Nanobody variants against a bacterial DNA repair protein

Target, a bacterial DNA repair protein: MKHLKYKGYLGTVEPDFENNVLYGKLAFIRDLVTYEASTLAELEQEFKTSVDLYLQSCVEDGKEPDTPFKGVFNVRLDPELHRRVAEMAMEEDLSLNAFVNKALEKEVSNHRAGA

Starting nanobody, numbered sequentially along its chain: QVQLVESGGGMVQPGGSLRLSCAASGFTFRLNWMSWVRRAPGKGPEWVSTIRTSGLTRSYADSVKGRFTISRDNAKNTLYLQMNSLKPEDTALYYCAREDFSNRSLEDGHWGQGTQVTVSS

All structures and binding outcomes here were computed, not measured.

Trial 1 made p.Arg52His in the binder's CDR2, where the arginine formed a salt bridge with target Asp16 and lay against Glu36. With histidine there, predicted affinity fell below that of the starting design. No reliable pose emerged, perhaps because the shorter, mostly neutral histidine suited this acidic patch less well. Arg52 stayed.

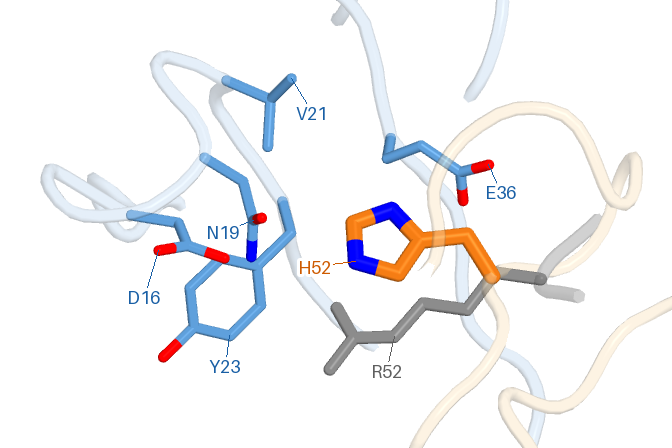
The p.Arg52His site near target Asp16 and Glu36, with the old side chain gray, the new one orange and target residues blue. Only one of the repeated predictions is pictured each time, with dashes for its possible hydrogen bonds; the text follows the consensus of the predictions, so the two can differ.

Trial 2 made p.Asn32Tyr in CDR1, where the asparagine had no steady target contact. The variant was expected to bind more tightly than the start and became the best design so far. Tyr32 only grazed target Ser57 and Asp61, but the pose shifted. Binder Ser54 and Gly55 gained backbone hydrogen bonds to target Glu36, and binder Phe101 met target Asp31. Meanwhile, binder Arg52 drew away from target Asp16 and Glu36, and binder Thr57 left target Asn19. The benefit probably owed much to this repositioning.

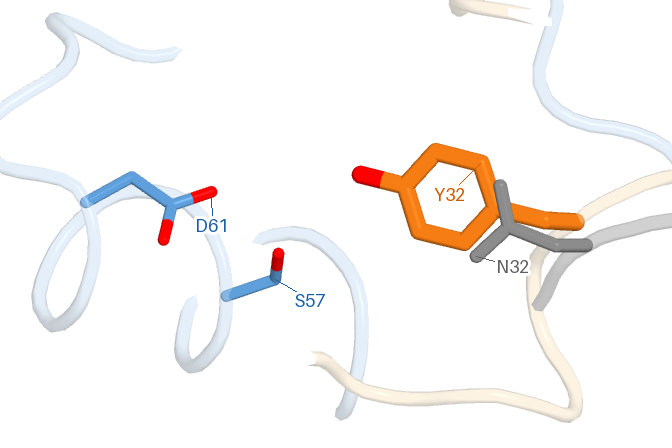
The p.Asn32Tyr site with target Ser57 and Asp61.

Trial 3 made p.Arg30Lys in CDR1, where the arginine formed a salt bridge with target Glu46 and rested on Leu53. The modeled complex was destabilized relative to the best design so far, and Arg30 stayed. Lysine kept both interactions, although binder Trp33 lost its packing against target Thr34. Positive charge alone was apparently insufficient.

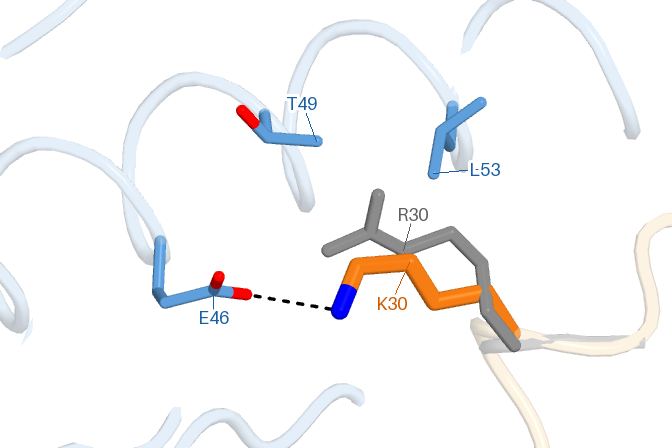
The p.Arg30Lys site with target Glu46 and Leu53.

Trial 4 made p.Thr53Leu in CDR2, where the threonine lightly touched target strand residues Thr34, Tyr35 and Glu36. This was a far weaker predicted binder and was dropped. Its placement was uncertain, and leucine may have been too bulky so close to the strand.

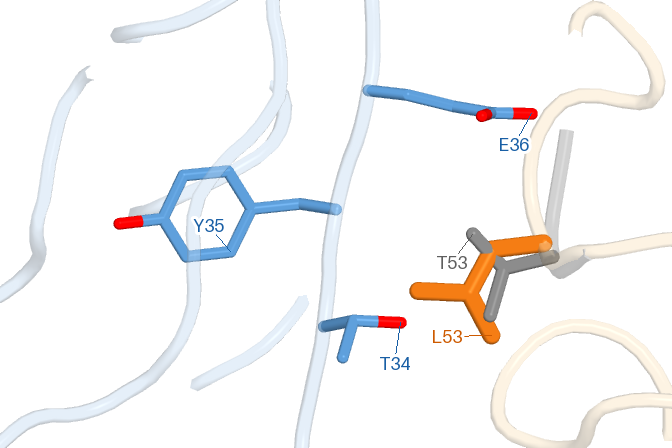
The p.Thr53Leu variant laid onto the earlier pose, beside target Thr34, Tyr35 and Glu36.

Trial 5 made p.Leu56Gln in CDR2, where the leucine nestled against target Val21, Glu36 and Ala37 and made a backbone hydrogen bond to Glu36. The mutation strongly disfavored predicted binding, so Leu56 stayed. No convincing pose resulted, plausibly because a polar amide matched the valine and alanine surface poorly.

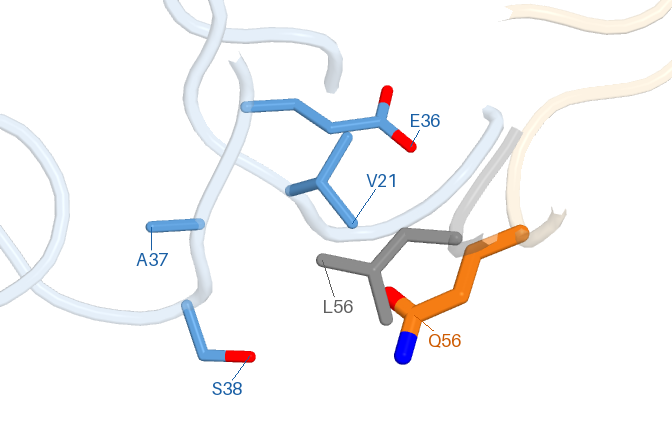
The p.Leu56Gln site with target Val21, Glu36 and Ala37.

Trial 6 made p.Arg52Asn, replacing an arginine that by then only skimmed target Tyr23 and Glu36. Given this mutation, the model expected greatly diminished binding, and it was dropped. The binder found no dependable pose. Arginine's faint contacts did not explain so large a loss, though longer-range attraction to the acidic surface might have mattered.

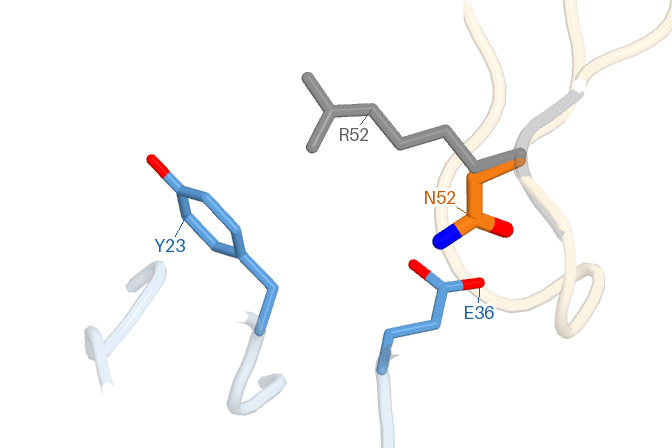
The p.Arg52Asn variant laid onto the earlier pose, beside target Tyr23 and Glu36.

Trial 7 made p.Arg52Tyr + p.Arg104Trp, replacing the arginine near target Tyr23 and Glu36 and a CDR3 arginine that leaned on target Leu32. With both mutations, predicted affinity fell steeply, and neither was kept. The pose was unresolved. Trading two positive charges for large rings may have hurt, but this trial could not apportion the loss.

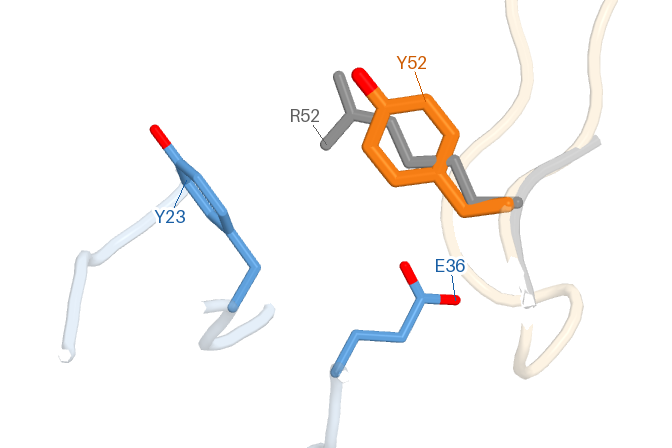
The p.Arg52Tyr site of the double mutant, with target Tyr23 and Glu36.

Trial 8 made p.Arg30Tyr, replacing the arginine that engaged target Glu46 and Leu53. The variant was expected to bind more weakly and was set aside. Tyrosine hydrogen-bonded to target Glu46 and lay along Thr49 and Leu53. Binder Trp33 lost its packing with target Thr34, and binder Ser54 its backbone bond to target Glu36. A neutral hydrogen bond seemed a poor substitute for the salt bridge.

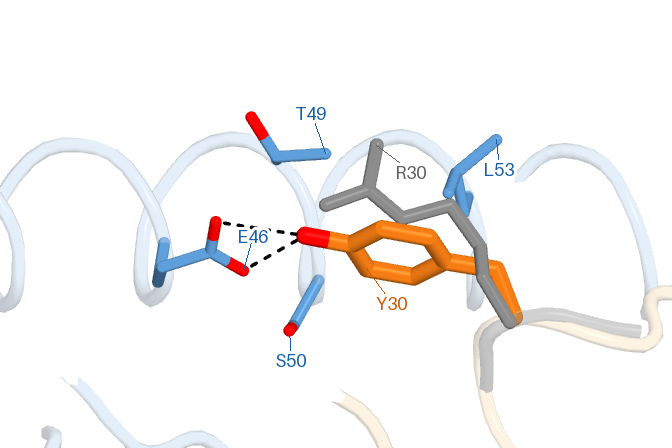
The p.Arg30Tyr site with target Glu46, Thr49 and Leu53.

Trial 9 made p.Thr53Trp at the threonine bordering target Thr34, Tyr35 and Glu36. The modeled complex was severely destabilized, so Thr53 stayed. As with leucine, no trustworthy pose appeared, suggesting little room for bulk or a need for threonine's hydroxyl.

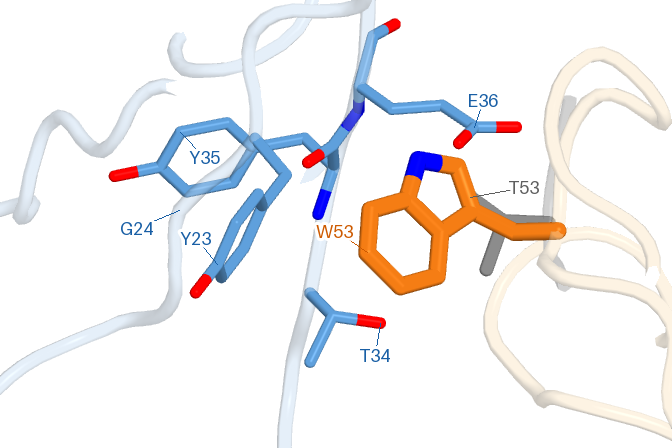
The p.Thr53Trp site with target Tyr23, Thr34, Tyr35 and Glu36.

Trial 10 made p.Arg30Met, again at the arginine spanning target Glu46 and Leu53. The result was a weaker predicted binder, which was not kept. Methionine retained the Leu53 contact but could not form the salt bridge, a likely cause of the decline. Binder Phe101 gained contact with target Leu32, while binder Trp33 and Ser54 lost the same interactions as in trial 8.

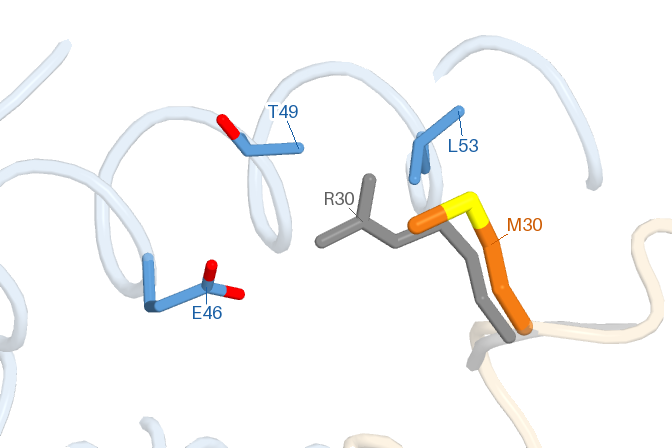
The p.Arg30Met site with target Glu46 and Leu53.

Trial 11 made p.Arg52Tyr alone, where the arginine brushed target Tyr23 and Glu36. The mutation disfavored predicted binding and was dropped. The pose was again uncertain, consistent with a preference for positive charge here. The loss was milder than in trial 7, suggesting that p.Arg104Trp had added harm in that pair.

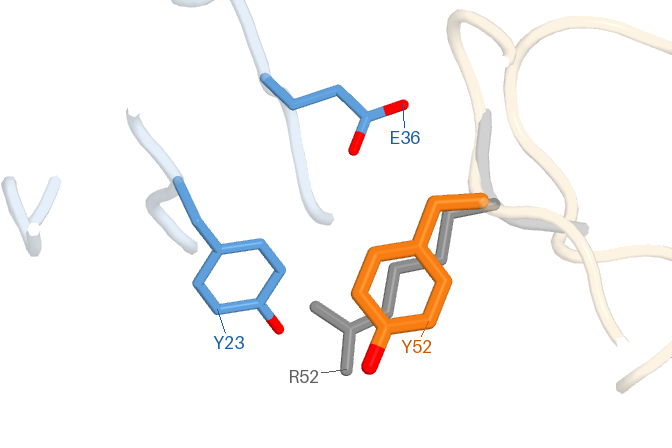
The p.Arg52Tyr site with target Tyr23 and Glu36.

Trial 12 made p.Arg30Phe, removing the arginine that paired with target Glu46 and covered Leu53. The model expected diminished binding, so Arg30 again stayed. No clear pose was obtained, and the ring presumably offered the glutamate no suitable partner.

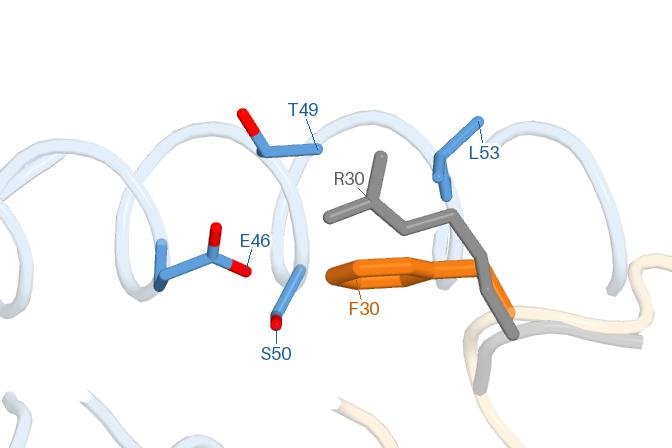
The p.Arg30Phe site with target Glu46, Thr49, Ser50 and Leu53.

Trial 13 made p.Thr57Arg in CDR2, where the threonine had backbone and side-chain hydrogen bonds to target Glu36. With arginine there, predicted affinity rose, and this became the best design so far. Arg57 kept the backbone bond, stretched across target Val21, Tyr23 and Glu36, and formed a salt bridge with Asp16. Its reach and charge probably helped by engaging the aspartate that binder Arg52 had left in trial 2.

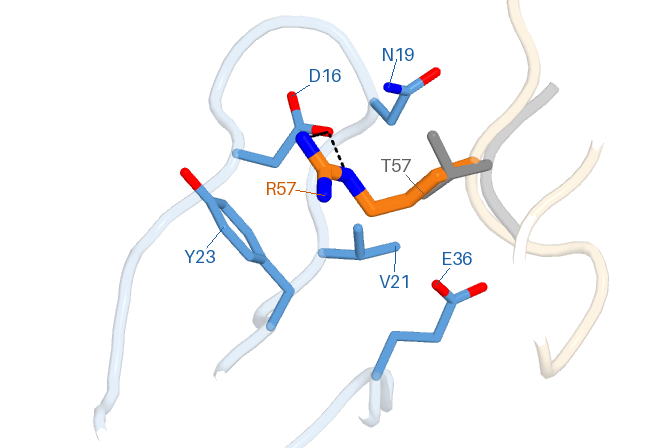
The p.Thr57Arg site with target Asp16, Val21, Tyr23 and Glu36.

Trial 14 made p.Leu31Lys in CDR1, where the leucine sat against target helix residues Ser50, Leu53 and Tyr54. The variant was expected to bind far more weakly than the best design so far and was discarded. It had no credible pose, probably because burying a charge against this largely hydrophobic patch was costly.

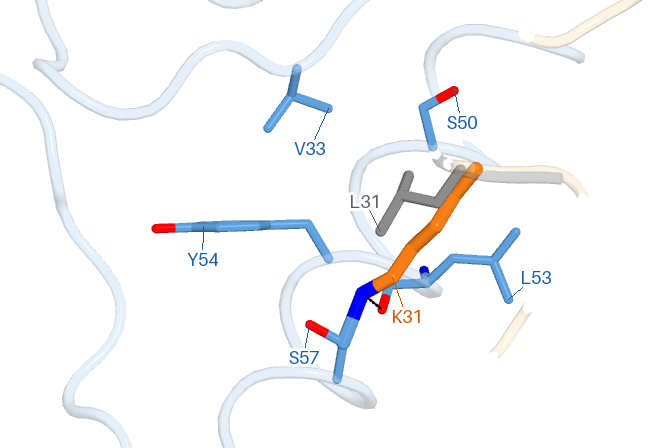
The p.Leu31Lys site with target Ser50, Leu53 and Tyr54.

Trial 15 made p.Arg30Phe + p.Arg57Ser, replacing the arginines paired with target Glu46 and Asp16, respectively. The modeled complex was greatly destabilized, and both arginines stayed. Phe30 contacted target Thr49, Ser50 and Leu53, while binder Ser57 touched target Asn19 and hydrogen-bonded to Glu36. Binder Arg52 regained its bridge to target Asp16, but binder Trp33 and Phe101 lost packing contacts. That bridge apparently could not offset the losses, to which both mutations may have contributed.

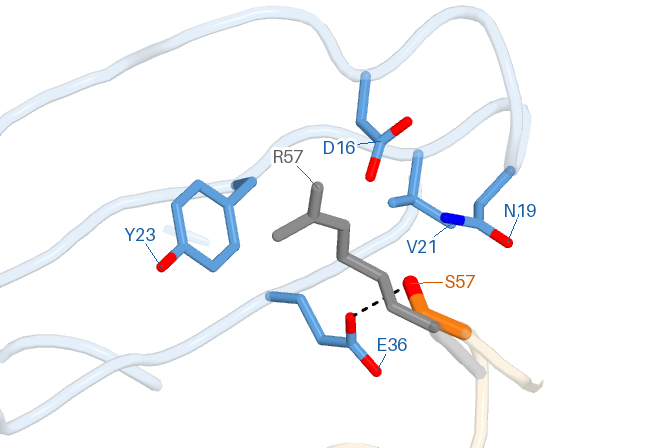
The p.Arg57Ser site of the double mutant, with target Asp16, Asn19 and Glu36.

Trial 16 made p.Leu31Ile + p.Ser54Gly. The leucine contacted target Ser50, Leu53 and Tyr54, and the serine touched and hydrogen-bonded to target Glu36. Together the mutations strongly favored predicted binding, and both were kept. Ile31 held target Ser50 and Leu53 but not Tyr54, and Gly54 made a backbone hydrogen bond to target Glu36. Binder Thr28 gained hydrogen bonds to target Gln56 and Glu60. The altered branching and more flexible backbone may have let the loops settle better, though neither mutation was tried alone.

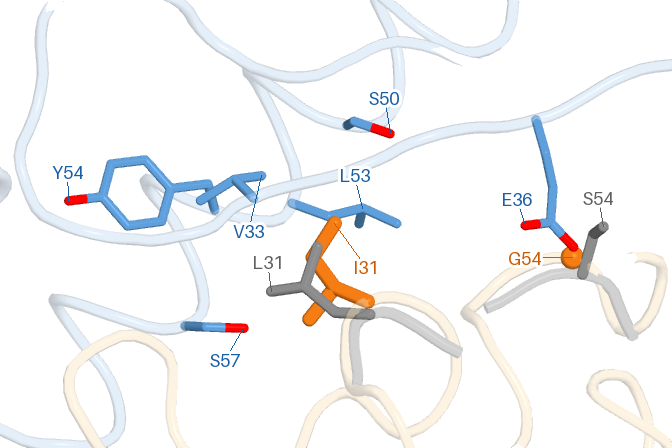
The p.Leu31Ile + p.Ser54Gly sites with target Glu36, Ser50, Leu53 and Tyr54.

The best design overall carried p.Leu31Ile + p.Asn32Tyr + p.Ser54Gly + p.Thr57Arg. It was predicted to bind far better than the start, with a confidently modeled interface.

Final nanobody: QVQLVESGGGMVQPGGSLRLSCAASGFTFRIYWMSWVRRAPGKGPEWVSTIRTGGLRRSYADSVKGRFTISRDNAKNTLYLQMNSLKPEDTALYYCAREDFSNRSLEDGHWGQGTQVTVSS

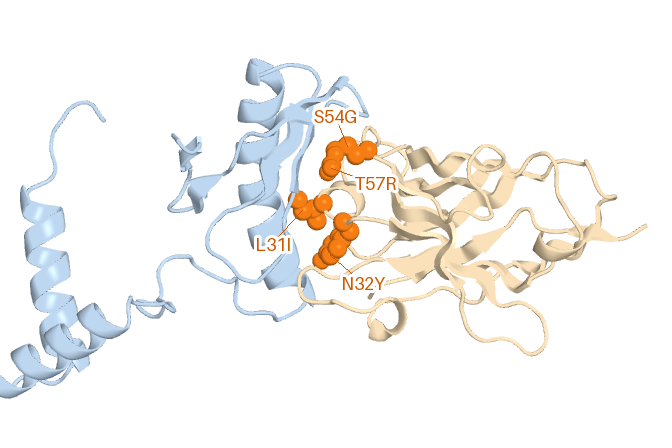
The whole final complex, with the target pale blue, the binder pale orange and side chains that differ from the start as orange spheres.

The predictions favored a binder that met the target's acidic residues with arginines and covered the hydrophobic patches beside them. On the target's helical face, they preferred binder Arg30 for Glu46, an aliphatic residue at binder position 31 for Ser50 and Leu53, and binder Tyr32 for Ser57 and Asp61. In the final model, binder Thr28 also bonded to target Gln56 and Glu60, and binder Arg98 paired with target Asp61. Binder Trp33 and Phe101 covered target Asp31 through Thr34. These four binder positions were never varied.

Along the target's strands, the predictions favored backbone hydrogen bonds from binder residues 54 to 57 to target Glu36. The preferred binder residues were Arg52, a small polar Thr53, Gly54 (alongside Ile31), a hydrophobic Leu56, and Arg57 reaching target Asp16. They disfavored bulky hydrophobic residues at binder position 53, lysine at 31, glutamine at 56, and every replacement tried for Arg30 or Arg52.